# Designing a nanobody against a Caulobacter CPCC protein

The target is a cysteine-rich CPCC domain-containing protein from Caulobacter.

Target sequence: MACACCGYVGLVERGSYEICRICFWEDDPFQFANPTCCGGANPPSLVEAQRSYAEHGVGELRFASNVRKVRWTDRKDRAWRPFEDGDHISTGTLADFDGVPYWMRNR

Starting nanobody, numbered sequentially along the chain: EVQLVESGGGLVQAGGSLGLSCSASGLTLGPYSTGWYRQAPGKQREFVARIYSDGSTEYADTVKGRFTISRDNAKNTVYLQMNSLKPEDTAVYYCSSFDVSGGQYWGQGTLVTVSS

Backbone model:
């Protein structure tokens, strides 16, 4: 399954708290369902971590020595994309985890 | 060969306190992060607390101010002190840690039941 932070396929199960070796994002089902929320297993929100990965190659700078470089054998999920304004949950309530990625949902 | 063993679970009244321990063999906890997670019946496993190698900590919002994670490197053990317990805290509590190669390890869990 694709890591929500970097889009590379490497997770065994969605929402199992597995740490991605490429970006070092921890797959917290709460932050997966609520991409703009901090306060889970990762101090930054998913959106913040995606921005950091795009800019620095790691979900959080303090883990720069823990990540590995992307190799030619790594597969990025073609459907994955960074979180966008159209994906925002605008109700002011937190979403429940259902395992469905925001990038697979209709807007 | 790597084994994480949780202990200290049990039945406790609402408002009470309970301390959990996660002891490791085959893995030294200090250089890595170790976290506590919990799973209530019929619910998704959720993050509770984490302690990093530098001693810094993170907590889920639902437990902040009530739970404290700590580590004793001499005993190779991570603790979770749970105060002001609520029925909602009823769950199986797991510890998890990572090795230098990024391997992830889980304990078998310890049951905490908070009665109202």
């Amino acid at each position: 399954m694709a890591c929500a932070c970097c889009g590379y396929v490497g997770l065994v199960e969605r929402g199992s708290y597995e740490i991605c070796r490429i970006c070092f994002w921890e797959d917290d089902p709460f932050q997966f369902a609520n991409p703009t929320c901090c306060g889970g297993a990762n101090p930054p929100s998913l959106v913040e971590a995606q921005r950091s990965y795009a800019e620095h190659g790691v979900g959080e700078l303090r883990f720069a020595s823990n990540v590995r470089k992307v190799r030619w054998t790594d597969r990025k999920d073609r459907a994955w994309r960074p979180f966008e304004d159209g994906d925002h949950i605008s109700t002011g309530t937190l979403a429940d985890f259902d395992g469905v990625p925001y990038w697979m949902r209709n807007r | 060969e790597v084994q994480l063993v949780e202990s200290g679970g049990g039945l406790v009244q609402a408002g009470g306190s309970l301390g959990l321990s996660c002891s490791a063999s085959g893995l030294t906890l200090g250089p890595y992060s170790t976290g506590w997670y919990r799973q209530a019946p019929g619910k998704q496993r959720e993050f509770v607390a984490r302690i990093y190698s530098d001693g810094s900590t993170e907590y889920a919002d639902t437990v902040k101010g009530r739970f404290t994670i700590s580590r004793d490197n001499a005993k190779n053990t991570v603790y979770l002190q749970m105060n002001s317990l609520k029925p909602e805290d009823t769950a199986v509590y797991y510890c998890s840690s990572f090795d230098v190669s990024g391997g992830q390890y889980w304990g078998q869990g310890t049951l905490v039941t908070v009665s109202s």

All structures and outcomes here are computed predictions, plausible but unconfirmed by measurement.

## CDR3 and CDR2 opposite the target's Ile19, Arg62 and Glu26

Problem: In the binder's CDR3 loop, Phe98 rests against Ile19 on a target strand. What happens on mutating phenylalanine 98 to methionine?

Solution: The mutant scores below the starting design and is dropped. The model cannot place it reliably, perhaps because a flexible, unbranched chain makes a less well-defined surface for Ile19.

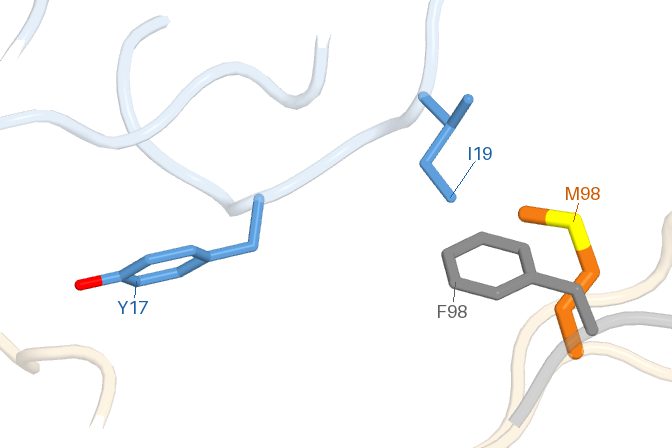
Phenylalanine 98 to methionine, with the old side chain in gray, the new one in orange and the target's Tyr17 and Ile19 in blue. The close-ups each come from a single predicted structure, whose polar contacts are dashed; some don't hold up in repeat predictions, and the text doesn't count them.

Problem: Ser56, in the binder's CDR2, only grazes the target's Arg62. How does serine 56 to threonine fare?

Solution: It scores about level with the start, so serine stays. Threonine also just brushes Arg62, and its extra methyl group seems to add little.

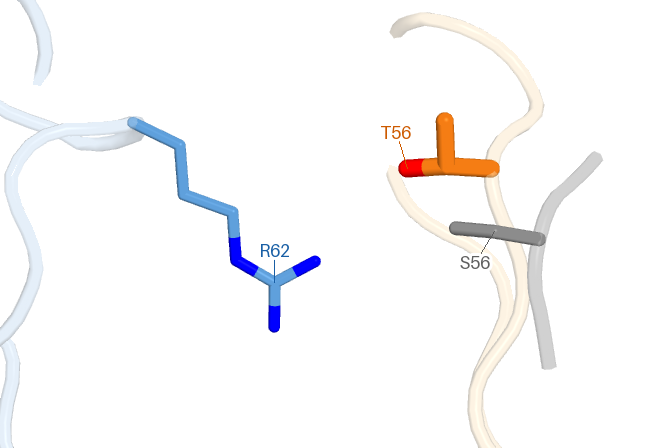
Serine 56 to threonine, beside the target's Arg62.

Problem: What about serine 56 to glycine, at that same light contact with the target's Arg62?

Solution: This mutation is predicted to diminish binding and is set aside. No dependable pose emerges. Since threonine is tolerated, glycine's extra backbone freedom may be loosening the loop.

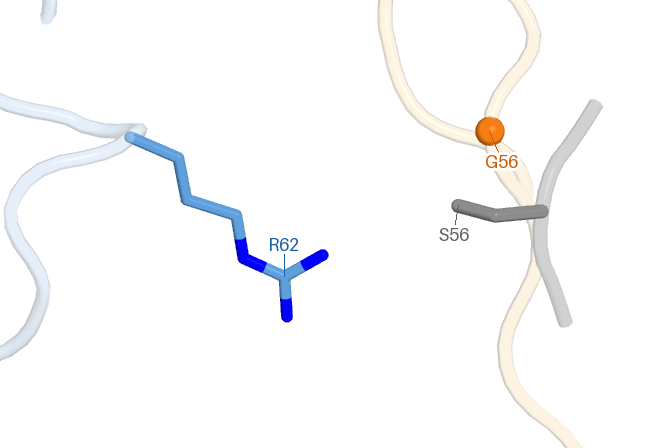
Serine 56 to glycine, near the target's Arg62.

Problem: Arg50 in CDR2 forms a salt bridge with Glu26 on a target strand. What does arginine 50 to serine do?

Solution: The mutant is inferior by the score, and arginine remains. Its placement is uncertain, probably because short, neutral serine cannot replace a long, positive partner for Glu26.

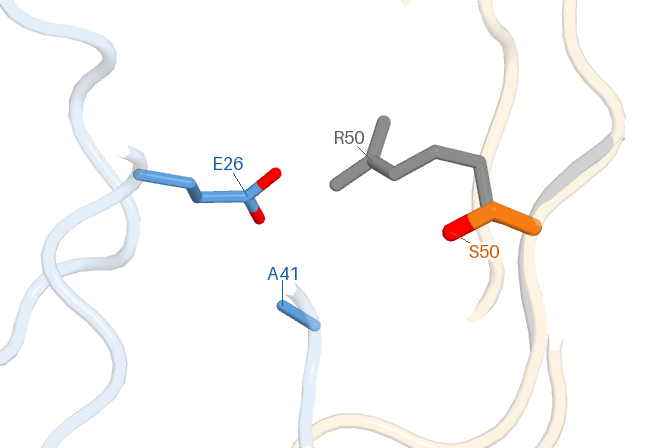
Arginine 50 to serine, laid onto the earlier design's pose, with the target's Glu26 and Ala41.

## The three loops around the target's strands, Arg62 and Asn66

Problem: Ser33 in CDR1 has no consistent contact, while the binder's Phe98 meets the target's Ile19. What comes of combining serine 33 to lysine with phenylalanine 98 to isoleucine?

Solution: The pair scores far above the start and becomes the best design so far. Lys33 forms a salt bridge with the target's Glu26 and lies against its Phe63, while Ile98 touches its Ile19 and Phe24. The binder's Arg50 now contacts the target's Ala41 and hydrogen-bonds to its backbone, although the binder's Tyr52 loses a hydrogen bond to Arg62 opposite. Added charge pairing and a better hydrophobic fit could both help, but neither mutation is tested alone.

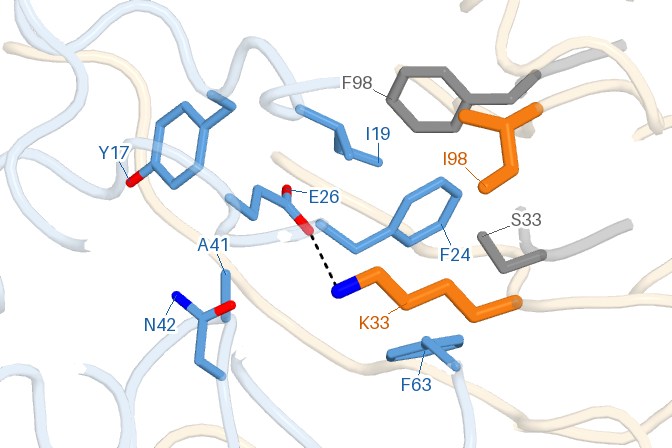
Serine 33 to lysine and phenylalanine 98 to isoleucine, with target residues including Ile19, Phe24, Glu26 and Phe63.

Problem: Gln104 in CDR3 hydrogen-bonds to the backbone of the target's Tyr17 and Ile19, and leans on Ile19. How does glutamine 104 to valine compare?

Solution: It scores far below the best design so far and is discarded. The model finds no trustworthy pose. Valine's side chain cannot hydrogen-bond, which suggests that this strand needs a polar partner for its backbone.

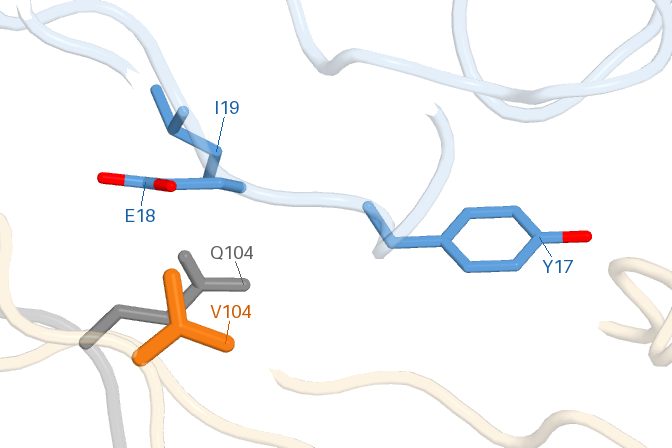
Glutamine 104 to valine, alongside the target's Tyr17, Glu18 and Ile19.

Problem: Asp54 in CDR2 is only just within reach of the target's Arg62. What is the effect of aspartate 54 to glutamate?

Solution: Predicted binding is essentially unchanged, and aspartate is retained. The longer side chain does form a salt bridge with Arg62, but the cost of ordering flexible chains and displacing water may cancel the benefit.

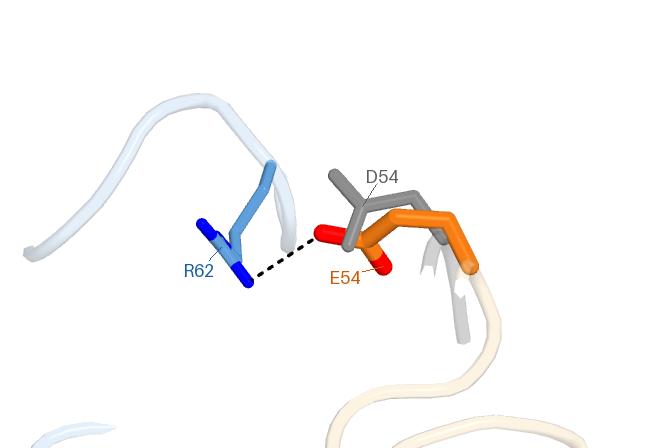
Aspartate 54 to glutamate, next to the target's Arg62.

Problem: The binder's Lys33 pairs with the target's Glu26 and touches its Phe63, while Tyr52 in CDR2 rests on the target's Arg62 and Phe63. What follows from lysine 33 to isoleucine plus tyrosine 52 to tryptophan?

Solution: Together they are predicted to diminish binding greatly, and neither is kept. The binder no longer has a reliable position. The missing charge, the bulkier ring or both could be responsible.

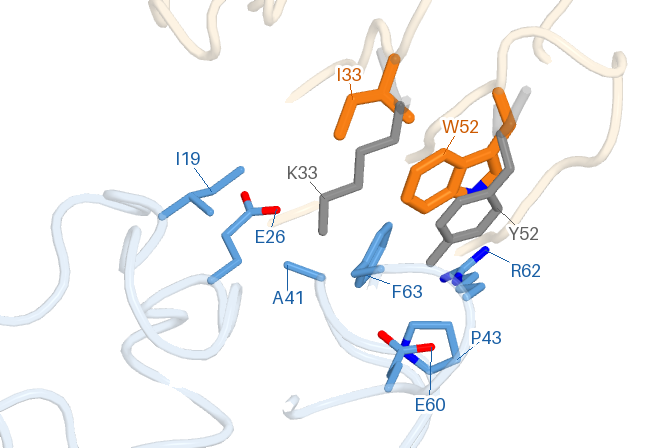
Lysine 33 to isoleucine and tyrosine 52 to tryptophan, with target residues including Glu26, Arg62 and Phe63.

Problem: Tyr32 in CDR1 touches and hydrogen-bonds to Asn66 on a target helix, and the binder's Ser56 skims the target's Arg62. How do tyrosine 32 to serine and serine 56 to glutamine perform together?

Solution: The mutant roughly ties with the best design so far, which stands. Ser32 makes no lasting contact, whereas Gln56 hydrogen-bonds to Arg62. The loss and gain may offset each other, or both may matter little.

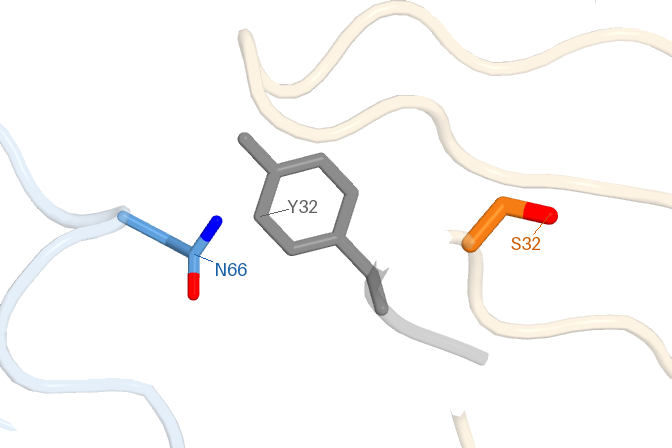
Tyrosine 32 to serine, near the target's Asn66.

## The target's loops at Gly39 to Pro43, Arg21 and Phe63

Problem: In the best design so far, Glu58 of CDR2 has no stable partner on the target. What does glutamate 58 to tyrosine bring?

Solution: It is predicted to boost binding and is carried forward. Tyr58 hydrogen-bonds to the backbone of the target's Gly39 and Gly40 and nestles against Gly39, Asn42 and Pro43. The binder's Phe47 gives up a backbone hydrogen bond to the target's Tyr17, and its Arg50 stops packing against the target's Ala41. A hydroxyl-tipped ring probably suits this loop because glycines leave the backbone accessible.

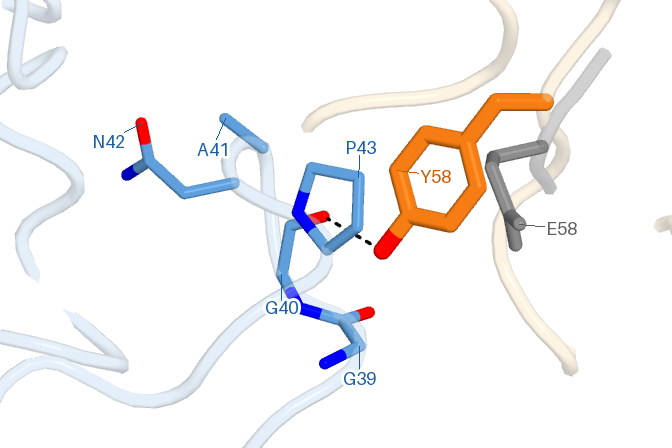
Glutamate 58 to tyrosine, with the target's Gly39 through Pro43.

Problem: The binder's Tyr58 now packs and hydrogen-bonds along that loop, and Gly103 in CDR3 grazes the target's Arg21. What results from tyrosine 58 to phenylalanine with glycine 103 to serine?

Solution: By the score, this mutant is inferior, so both mutations are left behind. Phe58 keeps only the target's Pro43, though Ser103 hydrogen-bonds to Arg21 and the binder's Phe47 regains its backbone bond. Losing the tyrosine hydroxyl is a plausible cause, but Ser103 could also carry a cost.

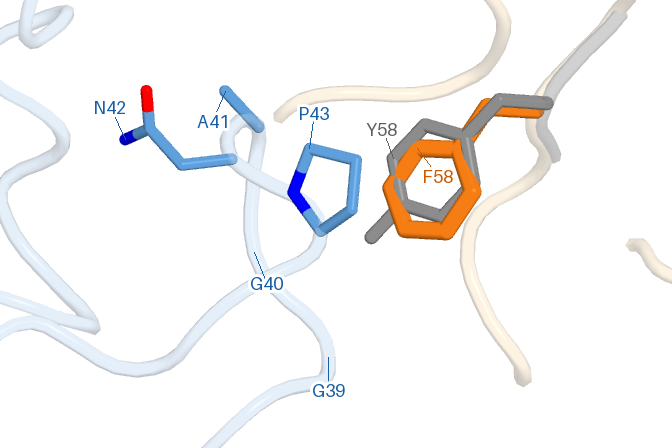
Tyrosine 58 to phenylalanine, beside the target's Gly39 through Pro43.

Problem: Ser101 in CDR3 uses its backbone to hydrogen-bond to the target's Arg21. How does serine 101 to tyrosine turn out?

Solution: The score hardly moves, and serine stays. Tyr101 makes the same bond, and the binder's Val100 adds a backbone hydrogen bond to the target's Asn66. The side chain probably matters little when the main chain makes the contact.

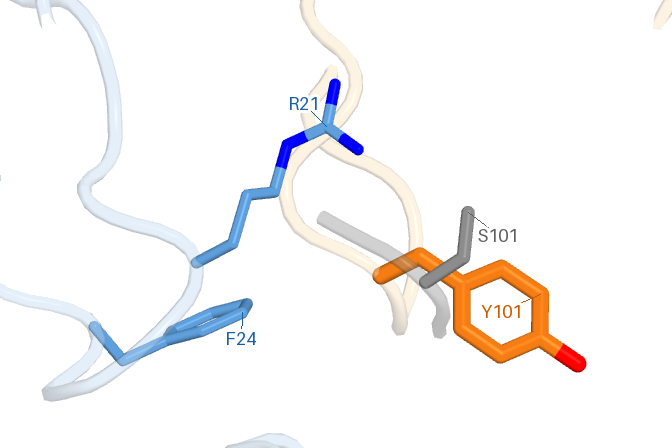
Serine 101 to tyrosine, with the target's Arg21 and Phe24.

Problem: The binder's Arg50 bonds to the target's Glu26 and Ala41 backbone, and its Tyr52 lies against the target's Arg62 and Phe63. What happens with arginine 50 to methionine and tyrosine 52 to serine?

Solution: The mutant is far inferior by the score and is rejected. Met50 merely brushes Arg62, and Ser52 retains only Phe63. The binder's Tyr58 also stops packing against the target's Gly39, though the backbone bond from the binder's Phe47 returns. Losing the salt bridge and losing the ring probably both contribute.

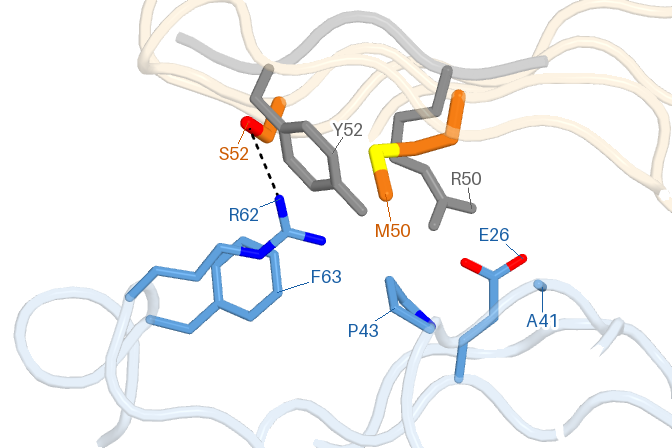
Arginine 50 to methionine and tyrosine 52 to serine, with target residues including Glu26, Ala41, Arg62 and Phe63.

Problem: What if the only mutation is tyrosine 52 to glutamine, replacing the ring that meets the target's Arg62 and Phe63?

Solution: Predicted binding diminishes sharply, so tyrosine is kept. Gln52 scarcely reaches either residue. Within the binder, Phe47 recovers its backbone bond, but Lys33 loses contact with the target's Phe63 and Ser56 loses a hydrogen bond to its Arg62. The ring therefore seems to support neighboring contacts as well as its own.

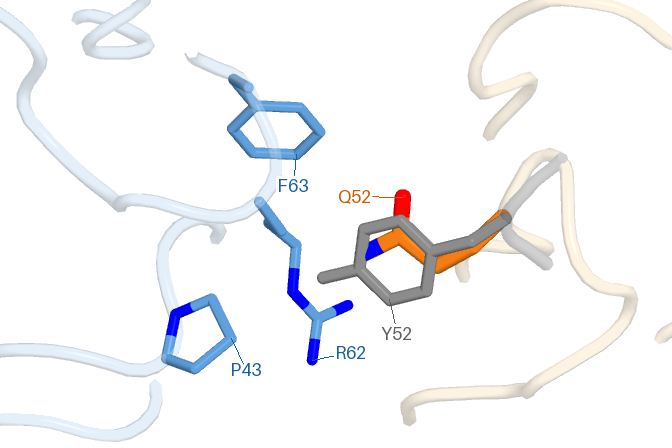
Tyrosine 52 to glutamine, among the target's Pro43, Arg62 and Phe63.

Problem: The backbone of Gly102 in CDR3 hydrogen-bonds to the target's Arg21. What does glycine 102 to aspartate change?

Solution: It scores on a par with the best design so far and is not adopted. Despite their opposite charges, Asp102 and Arg21 hardly meet. The contacts do not explain why losing the hydrogen bond costs so little.

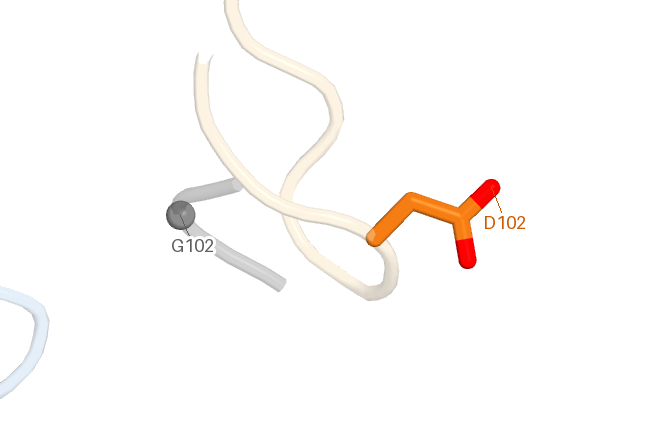
Glycine 102 to aspartate, with the old binder laid onto the new pose and no target residue close enough to draw.

## CDR1 and CDR2 near the target's Phe24, Pro43 and Arg62

Problem: In the best design so far, the binder's Tyr32 no longer holds a steady contact with the target. How does tyrosine 32 to valine fare?

Solution: The mutant is superior by the score and becomes the best design so far. Val32 settles against Phe24 on a target strand. A compact hydrophobic side chain likely fits beside this ring better than bulky tyrosine or polar serine.

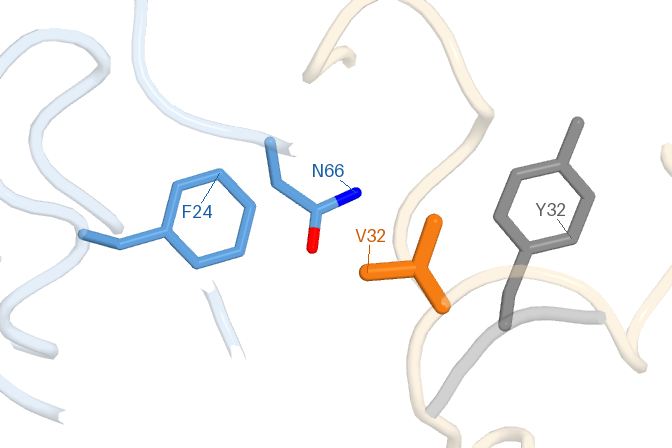
Tyrosine 32 to valine, with the target's Phe24 and Asn66.

Problem: The binder's Asp54 still makes glancing contact with the target's Arg62. What comes of aspartate 54 to tyrosine?

Solution: It scores below the best design so far and is dropped. Tyr54 finds no consistent partner. Because glutamate is tolerated here, a negative charge near Arg62 may be useful, or the ring may simply be too large.

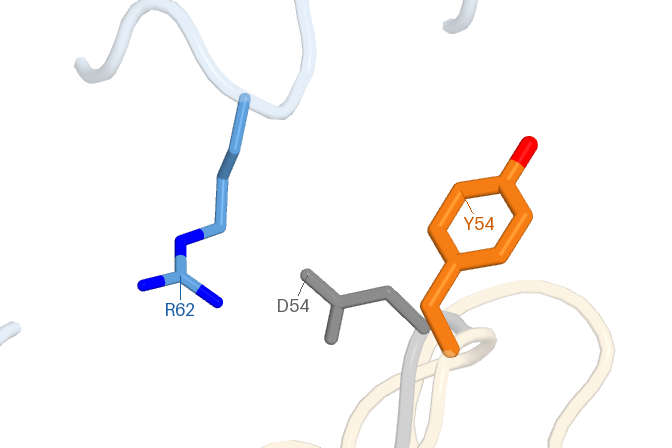
Aspartate 54 to tyrosine, near the target's Arg62.

Problem: The binder's Tyr58 hydrogen-bonds and packs along the target's Gly39 to Pro43 loop, and its Gly103 lightly touches the target's Arg21. What about tyrosine 58 to leucine with glycine 103 to leucine?

Solution: Predicted binding is about the same, and neither mutation is taken up. Leu58 contacts only Pro43, and Leu103 just grazes Arg21. The binder's Val32 gains the target's Phe63, its Phe47 shifts from the target's Gly40 to Tyr17, and its Gly102 loses the bond to Arg21. The new packing may compensate, so tyrosine's hydrogen bonds do not appear indispensable.

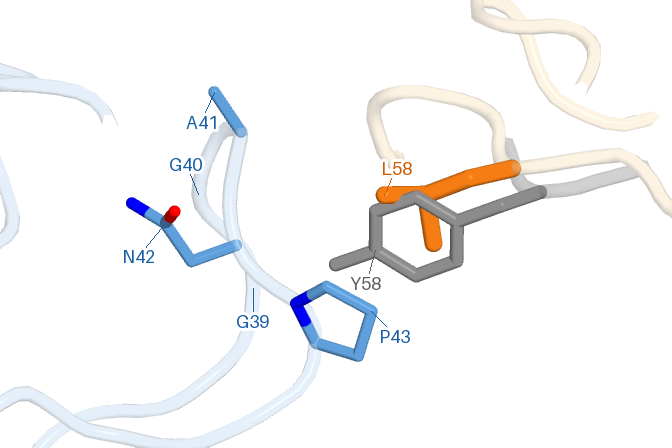
Tyrosine 58 to leucine, alongside the target's Gly39 through Pro43.

Problem: With Val32 in place, the binder's Tyr52 still rests on the target's Arg62 and Phe63. How does tyrosine 52 to glutamine do in this setting?

Solution: It is predicted to diminish binding, and tyrosine stays. Gln52 holds on to Arg62 but loses Phe63, which Val32 now touches. That substitute contact may explain why the penalty is milder than before.

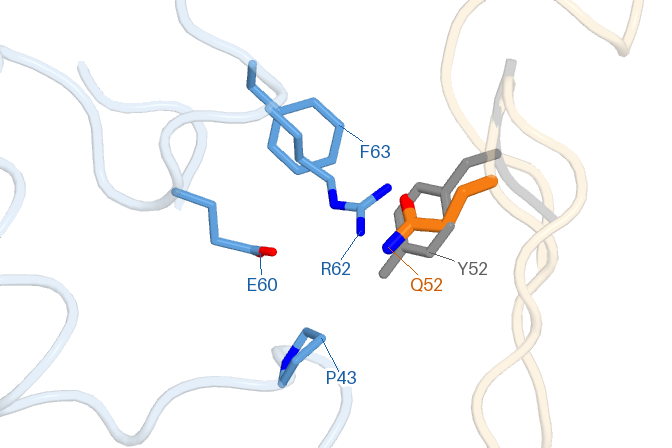
Tyrosine 52 to glutamine, with the target's Pro43, Glu60, Arg62 and Phe63.

## The whole interface

The best design overall scores far above the start and has a confidently predicted interface. It carries tyrosine 32 to valine, serine 33 to lysine, glutamate 58 to tyrosine and phenylalanine 98 to isoleucine.

Final sequence: EVQLVESGGGLVQAGGSLGLSCSASGLTLGPVKTGWYRQAPGKQREFVARIYSDGSTYYADTVKGRFTISRDNAKNTVYLQMNSLKPEDTAVYYCSSIDVSGGQYWGQGTLVTVSS

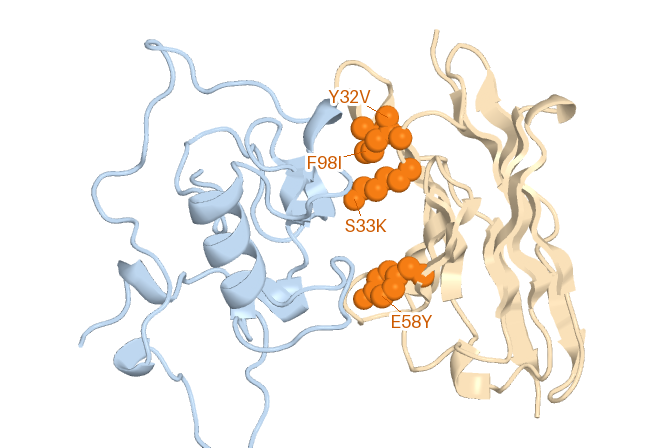
The final complex, with the target in pale blue, the binder in pale orange and side chains that differ from the start as orange spheres.

The predictions favor long, positive side chains around the target's Glu26, supplied by the binder's Lys33 and Arg50. Nearby, they favor branched hydrophobic residues: Val32 against the target's Phe24, and Ile98, introduced together with Lys33, against its Ile19. The binder's Tyr52 covers the target's Arg62 and Phe63, while its Gln104 and, less strictly, Tyr58 offer hydrogen bonds to the target's backbone. The framework's Tyr37, Gln44, Arg45, Phe47 and Trp106 also make contact, several at the target's Tyr17, but their preferences are untested.

The predictions disfavor removing the binder's positive charges near Glu26, replacing Tyr52 with a smaller polar residue, or putting valine at 104. Glycine at 56, tyrosine at 54 and methionine at 98 also score below the residues they replace. New polar contacts to the target's Arg21 or Arg62 bring no net predicted gain in these mutants, so the favored binder combines charge pairing at Glu26, close hydrophobic packing and hydrogen bonds to the target's backbone.